# A nanobody on the helical surface of acyl carrier protein

The target is acyl carrier protein; the binder is a nanobody, a single antibody domain. Residues are numbered sequentially along each chain as shown.

Target sequence: MSDTADRVKKIVVEHLGVEADKVTEEASFIDDLGADSLDIVELVMAFEEEFGVEIPDDAAEKISTVSDAIKYIDENKG

Starting binder sequence: QVQLVESGGGLVQAGGSLRLSCAASGSDSSFRIVGWYRQAPGKQRELVAAIDSYGRTFYADSVKGRFTLSRDNAKNTVYLQMNSLKPEDTAVYYCNVRSEDEYWGQGTQVTVSS

Everything below, structures and outcomes alike, is computed by a model rather than measured in an assay, so whether any of these designs really binds is unknown.

**1.** Round 1 makes three replacements in the starting design, which serves as the first reference: R32H in CDR1, with A50S and T57A in CDR2. The short version: predicted binding is much worse, and the reference stands. In the reference, the binder's Arg32 lies against the target's Glu42 and forms a salt bridge with it, while Ala50 and Thr57 make only slight contacts, with Leu38 and Val41 and with Met45 respectively. With the replacements, the model no longer settles on a binding arrangement. Histidine is a weaker partner for an acid because it is mostly uncharged at neutral pH, which may contribute, but the three changes are not separated.

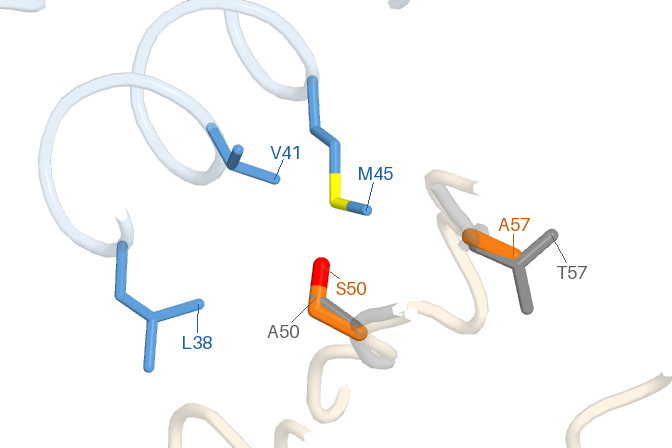
Binder replacements A50S and T57A laid onto the earlier pose, with old side chains in gray, new ones in orange and target residues Leu38, Val41 and Met45 in blue. In every panel, a dashed line is a polar contact in that particular model; the description keeps to bonds found in a majority of the models.

**2.** Round 2 pairs R56G in CDR2 with R98K in CDR3. Engineered into the reference, the pair is predicted to tighten binding, and both replacements are carried forward. Arg56 had touched the target's Met45 and hydrogen-bonded to its backbone; Gly56 keeps only a faint contact there. Lys98 retains the salt bridges that Arg98 made with the target's Asp36 and Asp39, and now lies against Asp39 as well as Leu38. Elsewhere, the binder's Tyr37 gains a hydrogen bond to the backbone of Leu38, and Asn96 comes to rest on that leucine. These gains may outweigh the loss at position 56, though the pair does not show which replacement matters.

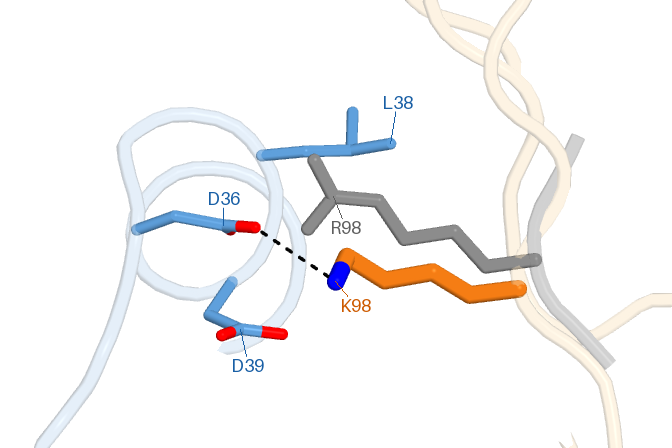
Binder replacement R98K beside target residues Asp36, Leu38 and Asp39.

**3.** Round 3 combines R32E in CDR1 with F58I in CDR2. Versus the reference, this variant is probably much the weaker binder, and neither replacement is kept. Arg32 pairs with the target's Glu42, and Phe58 lies against Val41 and Asp57; the model finds no dependable placement for their successors. Glutamate would set a negative charge near Glu42, a likely source of repulsion, but the contribution of F58I cannot be separated.

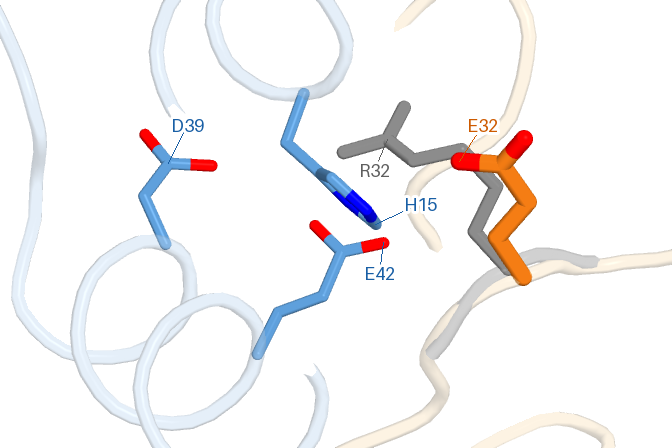
Binder replacement R32E laid onto the earlier pose, near target residues His15, Asp39 and Glu42.

**4.** Round 4 brings I33V in CDR1, A50V in CDR2 and N96Y in CDR3. Together they may well bind the target far less tightly than the reference, by prediction, and the reference is unchanged. Ile33 rests on the target's Leu38, Val41 and Glu42, Asn96 sits on Leu38, and Ala50 lightly meets Leu38, Val41 and Met45. None of these contacts can be traced in the variant, whose pose is unreliable. Valine is smaller than isoleucine, while tyrosine is much larger than asparagine, so a poorer fit around Leu38 is plausible.

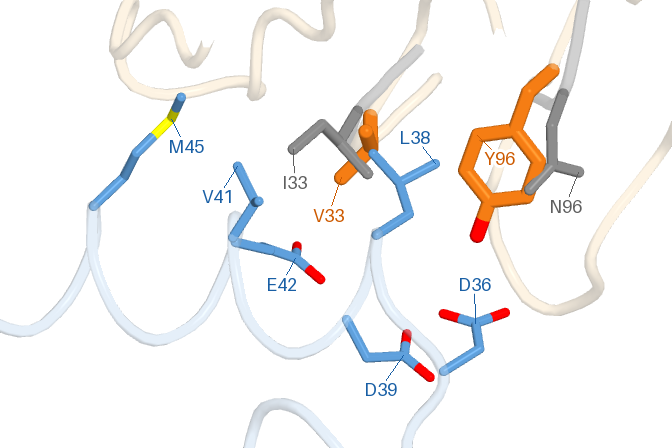
Binder replacements I33V and N96Y laid onto the earlier pose, near target residues Asp36, Leu38, Asp39, Val41, Glu42 and Met45.

**5.** Round 5 tests G35S in CDR1 with D52G and G56R in CDR2. Assessed together, they are predicted to underperform the reference by a wide margin, and all three are dropped. Gly35 lightly touches the target's Leu38, Asp52 lies against Met45, and Gly56 only grazes Met45. The variant has no trustworthy pose, so the restored Arg56 cannot be judged here. Removing the side chain at position 52 forfeits its contact with Met45, one possible reason among three changes.

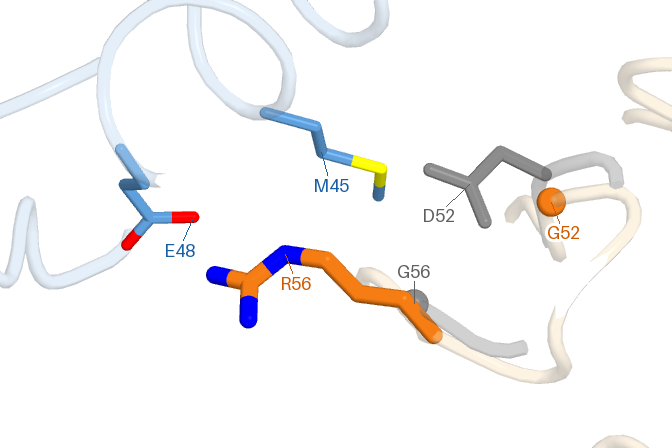
Binder replacements D52G and G56R laid onto the earlier pose, near target residues Met45 and Glu48.

**6.** Round 6 makes two neighboring CDR2 replacements, F58L and Y59F. The short version: much worse binding is predicted, and the reference stays. Phe58 covers the target's Val41 and Asp57, while Tyr59 hydrogen-bonds to Asp57 through its own backbone. The model loses confidence in the arrangement of both. Leucine is greasy but lacks an aromatic ring, which may matter at position 58. The change at Tyr59 does not directly remove its bond, since the side chain does not make it.

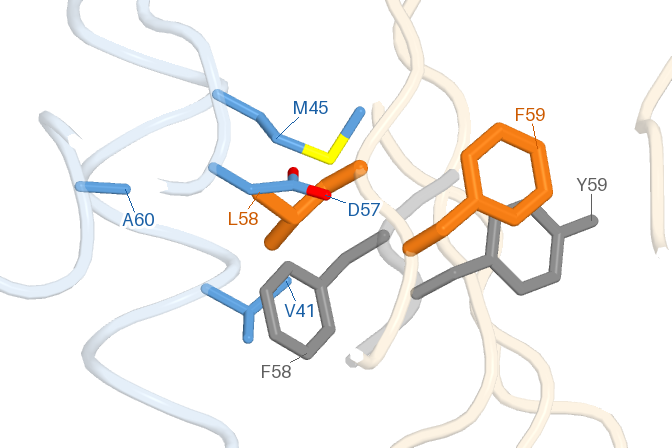
Binder replacements F58L and Y59F near target residues Val41, Met45, Asp57 and Ala60.

**7.** Round 7 joins G35W in CDR1, F58R in CDR2 and K98S in CDR3. Engineered into the reference, the trio is predicted to loosen binding greatly, and none is retained. Gly35 has a slight contact with the target's Leu38, Phe58 lies on Val41 and Asp57, and Lys98 bridges to Asp36 and Asp39. No reliable interface remains to compare. Serine carries no charge to answer the two aspartates, a likely handicap, though the other two changes are also drastic.

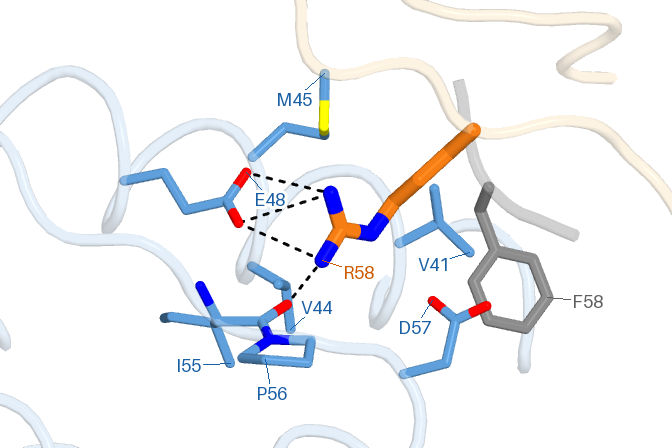
Binder replacement F58R near target residues Val41, Val44, Met45, Glu48, Ile55, Pro56 and Asp57.

**8.** Round 8 combines R32E in CDR1 with N96L and E102R in CDR3. Versus the reference, the variant is probably far weaker, and the reference is kept. Arg32 holds the target's Glu42, Asn96 rests on Leu38, and Glu102 lies uncomfortably close to Asp36, another negative charge. Arginine at 102 might be expected to ease that repulsion, yet no convincing pose emerges. The reversed charge at position 32 may again be costly, but this combination cannot isolate it or give a verdict on E102R.

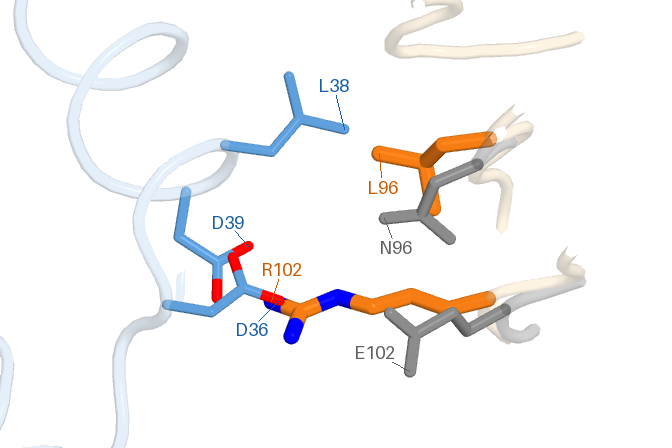
Binder replacements N96L and E102R laid onto the earlier pose, near target residues Asp36, Leu38 and Asp39.

**9.** Round 9 makes four replacements: I33T in CDR1, D52T and Y59A in CDR2, and N96G in CDR3. The variant may well bind far less tightly than the reference, according to the model, and nothing is carried forward. Ile33 contacts the target's Leu38, Val41 and Glu42; Asp52 meets Met45; Tyr59 offers a backbone hydrogen bond to Asp57; Asn96 touches Leu38. The predicted complex becomes too uncertain to follow these contacts. Threonine is more polar than isoleucine and probably suits the greasy part of this site less well, but four changes share the result.

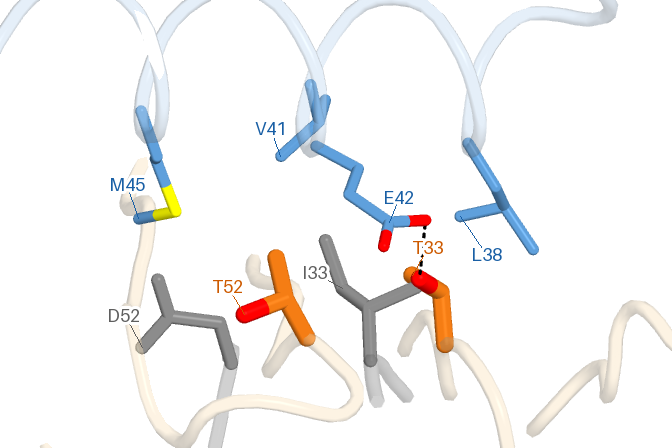
Binder replacements I33T and D52T near target residues Leu38, Val41, Glu42 and Met45.

**10.** Round 10 unites D52N and G56R in CDR2 with N96S and D101G in CDR3. Assessed together, they are predicted to outperform the reference, and all four are carried forward. Asn52 keeps its predecessor's contact with the target's Met45. Arg56 also lies on Met45, forms salt bridges with Glu48 and Asp57, and hydrogen-bonds to the backbone of Ile55. Ser96 touches Leu38 more lightly than Asn96 did, position 101 has no steady contact before or after, and the binder's Tyr54 now reaches Glu49. The new positive charge among acids is a plausible source of the gain, though it is not tested alone.

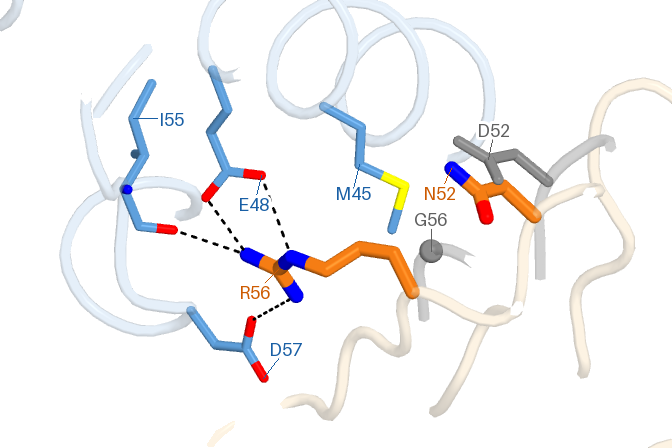
Binder replacements D52N and G56R near target residues Met45, Glu48, Ile55 and Asp57.

**11.** Round 11 tries I33L in CDR1, Y54G and F58W in CDR2, and K98R in CDR3. The short version: worse binding is predicted, and the reference does not change. This time the pose holds. Leu33 loses the target's Val41, Gly54 loses Glu49, and Trp58 keeps Val41 and Asp57 but gives up Glu61. Arg98 bridges to Asp36 but no longer to Asp39, and the binder's Arg32 no longer lies against Glu42. The deficit probably reflects several small losses rather than a single failure.

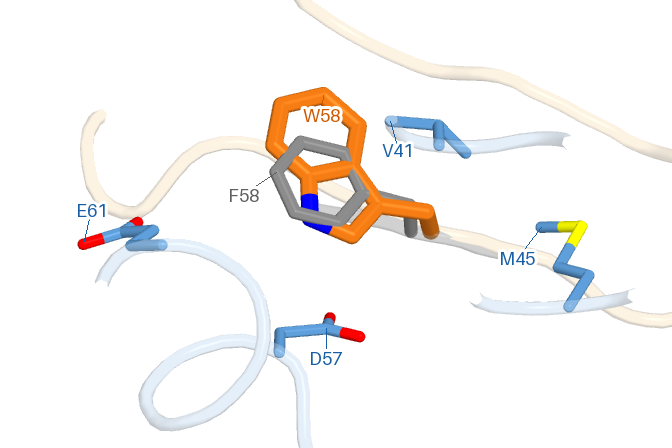
Binder replacement F58W near target residues Val41, Met45, Asp57 and Glu61.

**12.** Round 12 puts F31W and V34A in CDR1 and S99A in CDR3. Engineered into the reference, the three are predicted to tighten binding, and all are carried forward. Yet positions 31 and 99 have no steady contact with the target before or after, and residue 34 merely brushes Leu38 in both versions. The contacts do not explain the improvement, nor does the round show which replacement supplies it.

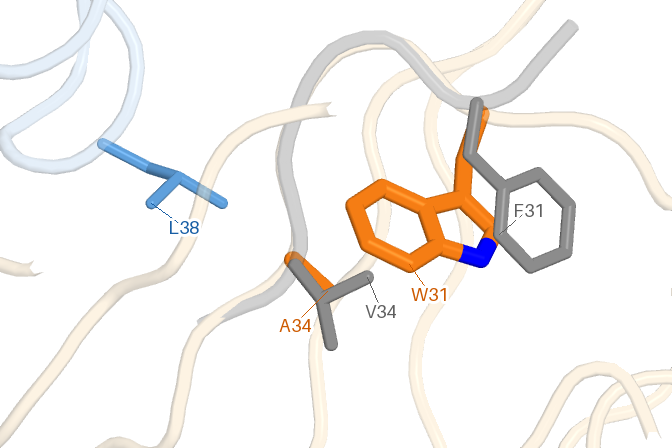
Binder replacements F31W and V34A near target residue Leu38.

**13.** Round 13 changes two CDR2 positions, R56F and F58H. Versus the reference, this variant is probably much the weaker binder, and both are discarded. Arg56 bridges to the target's Glu48 and Asp57 and hydrogen-bonds to the backbone of Ile55; Phe58 covers Val41, Asp57 and Glu61. The model cannot place the replacements with confidence. Phenylalanine has no charge with which to pair with the acids, a likely penalty, while the share due to F58H stays open.

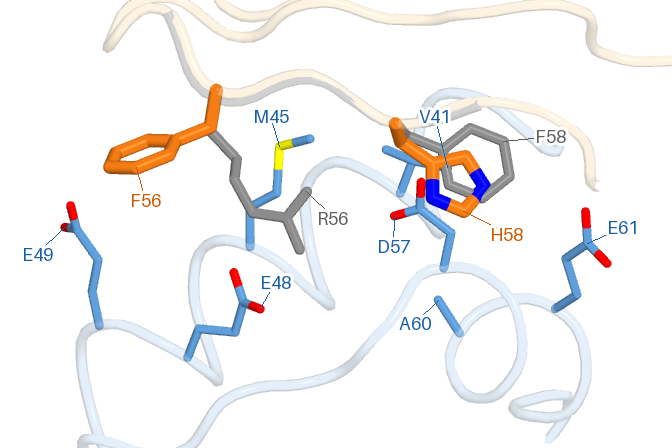
Binder replacements R56F and F58H laid onto the earlier pose, near target residues Val41, Met45, Glu48, Glu49, Asp57, Ala60 and Glu61.

**14.** Round 14 sets R32Y and I33K in CDR1 beside T57F in CDR2. The combination may well bind far less tightly than the reference, by prediction, and the reference remains. Arg32 pairs with the target's Glu42, Ile33 lies on Leu38, Val41 and Glu42, and Thr57 lightly meets Met45 and Asp57. The variant yields no dependable arrangement. Lysine would bring a charge to a position that touches greasy residues, a plausible mismatch, but one not separated from the other two changes.

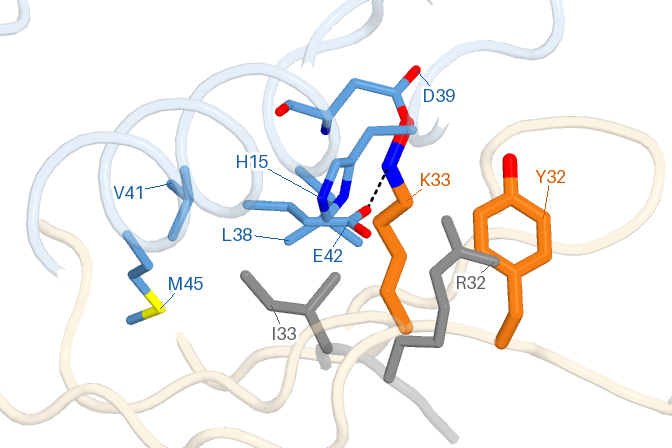
Binder replacements R32Y and I33K near target residues His15, Leu38, Asp39, Val41, Glu42 and Met45.

**15.** Round 15 pairs I33N in CDR1 with T57Y in CDR2. Assessed together, they are predicted to underperform the reference badly, and neither is adopted. Ile33 again supplies the contact with the target's Leu38, Val41 and Glu42, and Thr57 the slight one with Met45 and Asp57. Neither survives in a form the model trusts. Asparagine is polar where isoleucine is greasy, and tyrosine is far bulkier than threonine; either could disturb the fit.

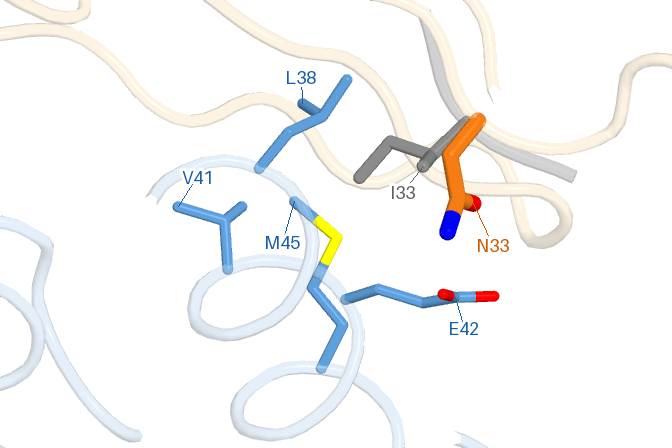
Binder replacement I33N laid onto the earlier pose, near target residues Leu38, Val41, Glu42 and Met45.

**16.** Round 16 introduces Y54N and Y59K in CDR2 with K98M in CDR3. The short version: much worse binding is predicted, and the reference is retained. Here the contacts can still be read. Asn54 keeps a hydrogen bond to the target's Glu49 but loses Tyr54's broader contact, and Lys59 preserves the backbone hydrogen bond to Asp57. Met98 lies against Leu38 and Asp39 but has no charge, so the salt bridges to Asp36 and Asp39 vanish. That loss is the clearest change and probably weighs heavily, although K98M is not tested alone.

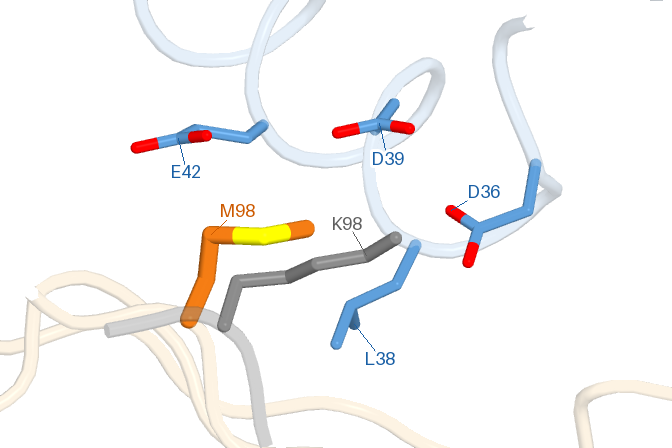
Binder replacement K98M near target residues Asp36, Leu38, Asp39 and Glu42.

**17.** Round 17 gathers R32I and G35L in CDR1 with T57G and F58Y in CDR2. Engineered into the reference, they are predicted to loosen binding greatly, and none is kept. At stake are Arg32's salt bridge to the target's Glu42, Phe58's contacts with Val41, Asp57 and Glu61, and slight touches from Gly35 and Thr57. No firm pose survives. Isoleucine cannot replace the lost charge at position 32, a probable factor; what F58Y does by itself remains unknown.

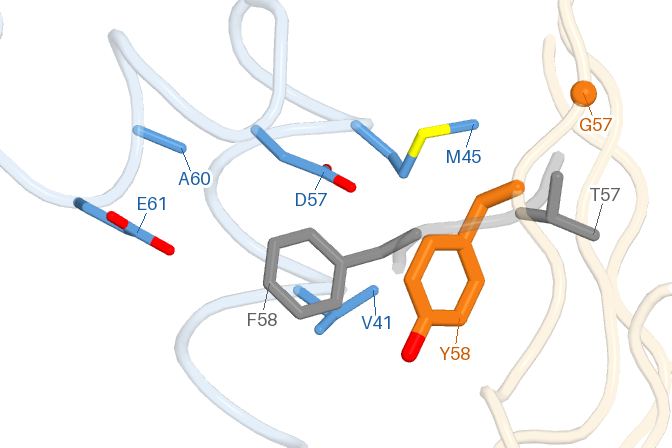
Binder replacements T57G and F58Y near target residues Val41, Met45, Asp57, Ala60 and Glu61.

**18.** Round 18 applies R32K in CDR1, N52E and R56M in CDR2, and S96I in CDR3. Versus the reference, the variant is probably far weaker, and the reference holds. Lys32 would retain a positive charge opposite the target's Glu42, but Met56 cannot form Arg56's salt bridges with Glu48 and Asp57, and Glu52 adds a negative charge to an acidic neighborhood. These are plausible costs, yet the pose is too uncertain to apportion them or to judge R32K fairly.

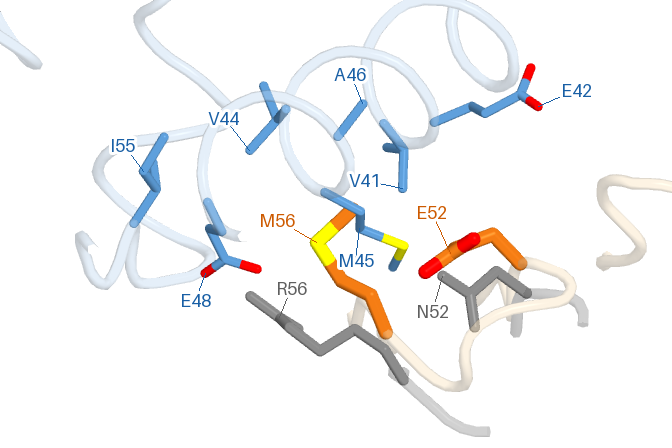
Binder replacements N52E and R56M laid onto the earlier pose, near target residues Val41, Glu42, Val44, Met45, Ala46, Glu48 and Ile55.

The best design overall is therefore the one formed in round 12, predicted to bind far better than the start. It differs from the start by F31W, V34A, D52N, N96S, R98K, S99A and D101G; position 56 has returned to arginine.

Final binder sequence: QVQLVESGGGLVQAGGSLRLSCAASGSDSSWRIAGWYRQAPGKQRELVAAINSYGRTFYADSVKGRFTLSRDNAKNTVYLQMNSLKPEDTAVYYCSVKAEGEYWGQGTQVTVSS

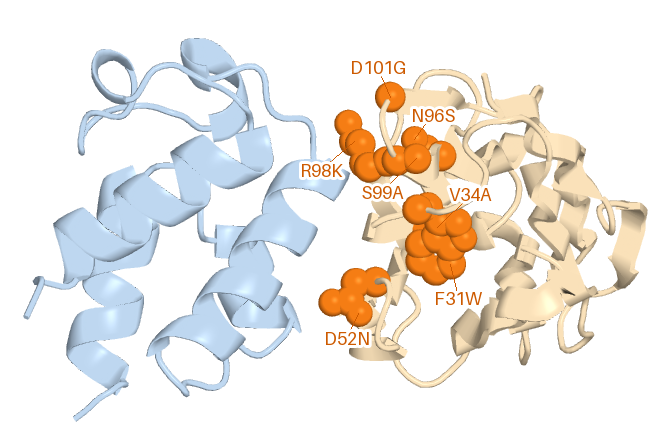
The whole final complex, with the target in pale blue, the binder in pale orange and the side chains that differ from the start as orange spheres.

**What this target wants from a binder**

The target offers a greasy strip, Leu38, Val41 and Met45, edged with acids. The predictions favor a binder that covers the strip and answers the acids with positive charge.

Arg32 faces Glu42, Arg56 faces Glu48 and Asp57, and Lys98 faces Asp36 and Asp39. Every replacement of Arg32 falls in a losing combination, including lysine, so charge alone may not suffice. At position 56, glycine is tolerated in one improved design, but arginine makes the richer contacts in the best one. At position 98, lysine and arginine can both bridge the aspartates, whereas serine and methionine appear only in much weaker variants.

Ile33 and Phe58 supply the greasy contacts. Polar, charged or smaller substitutes at 33 all accompany large losses; leucine at 33 and tryptophan at 58 share a milder one. Phe58 is best left alone, since even tyrosine and leucine there belong to failed combinations. Tyr54 is worth keeping for its contact with Glu49.

At position 52, aspartate and asparagine both maintain the contact with Met45. Position 96 accepts asparagine or serine, while larger greasy residues, tyrosine and glycine occur only in losing sets. Changes at Gly35, Ala50 and Thr57 have no success to recommend them.

The predictions advise against placing new negative charge near the acids, or trading a charged partner for a neutral one. Most of these lessons come from combined replacements, so they are best treated as strong suggestions. Whether relieving Glu102's closeness to Asp36 would help remains open.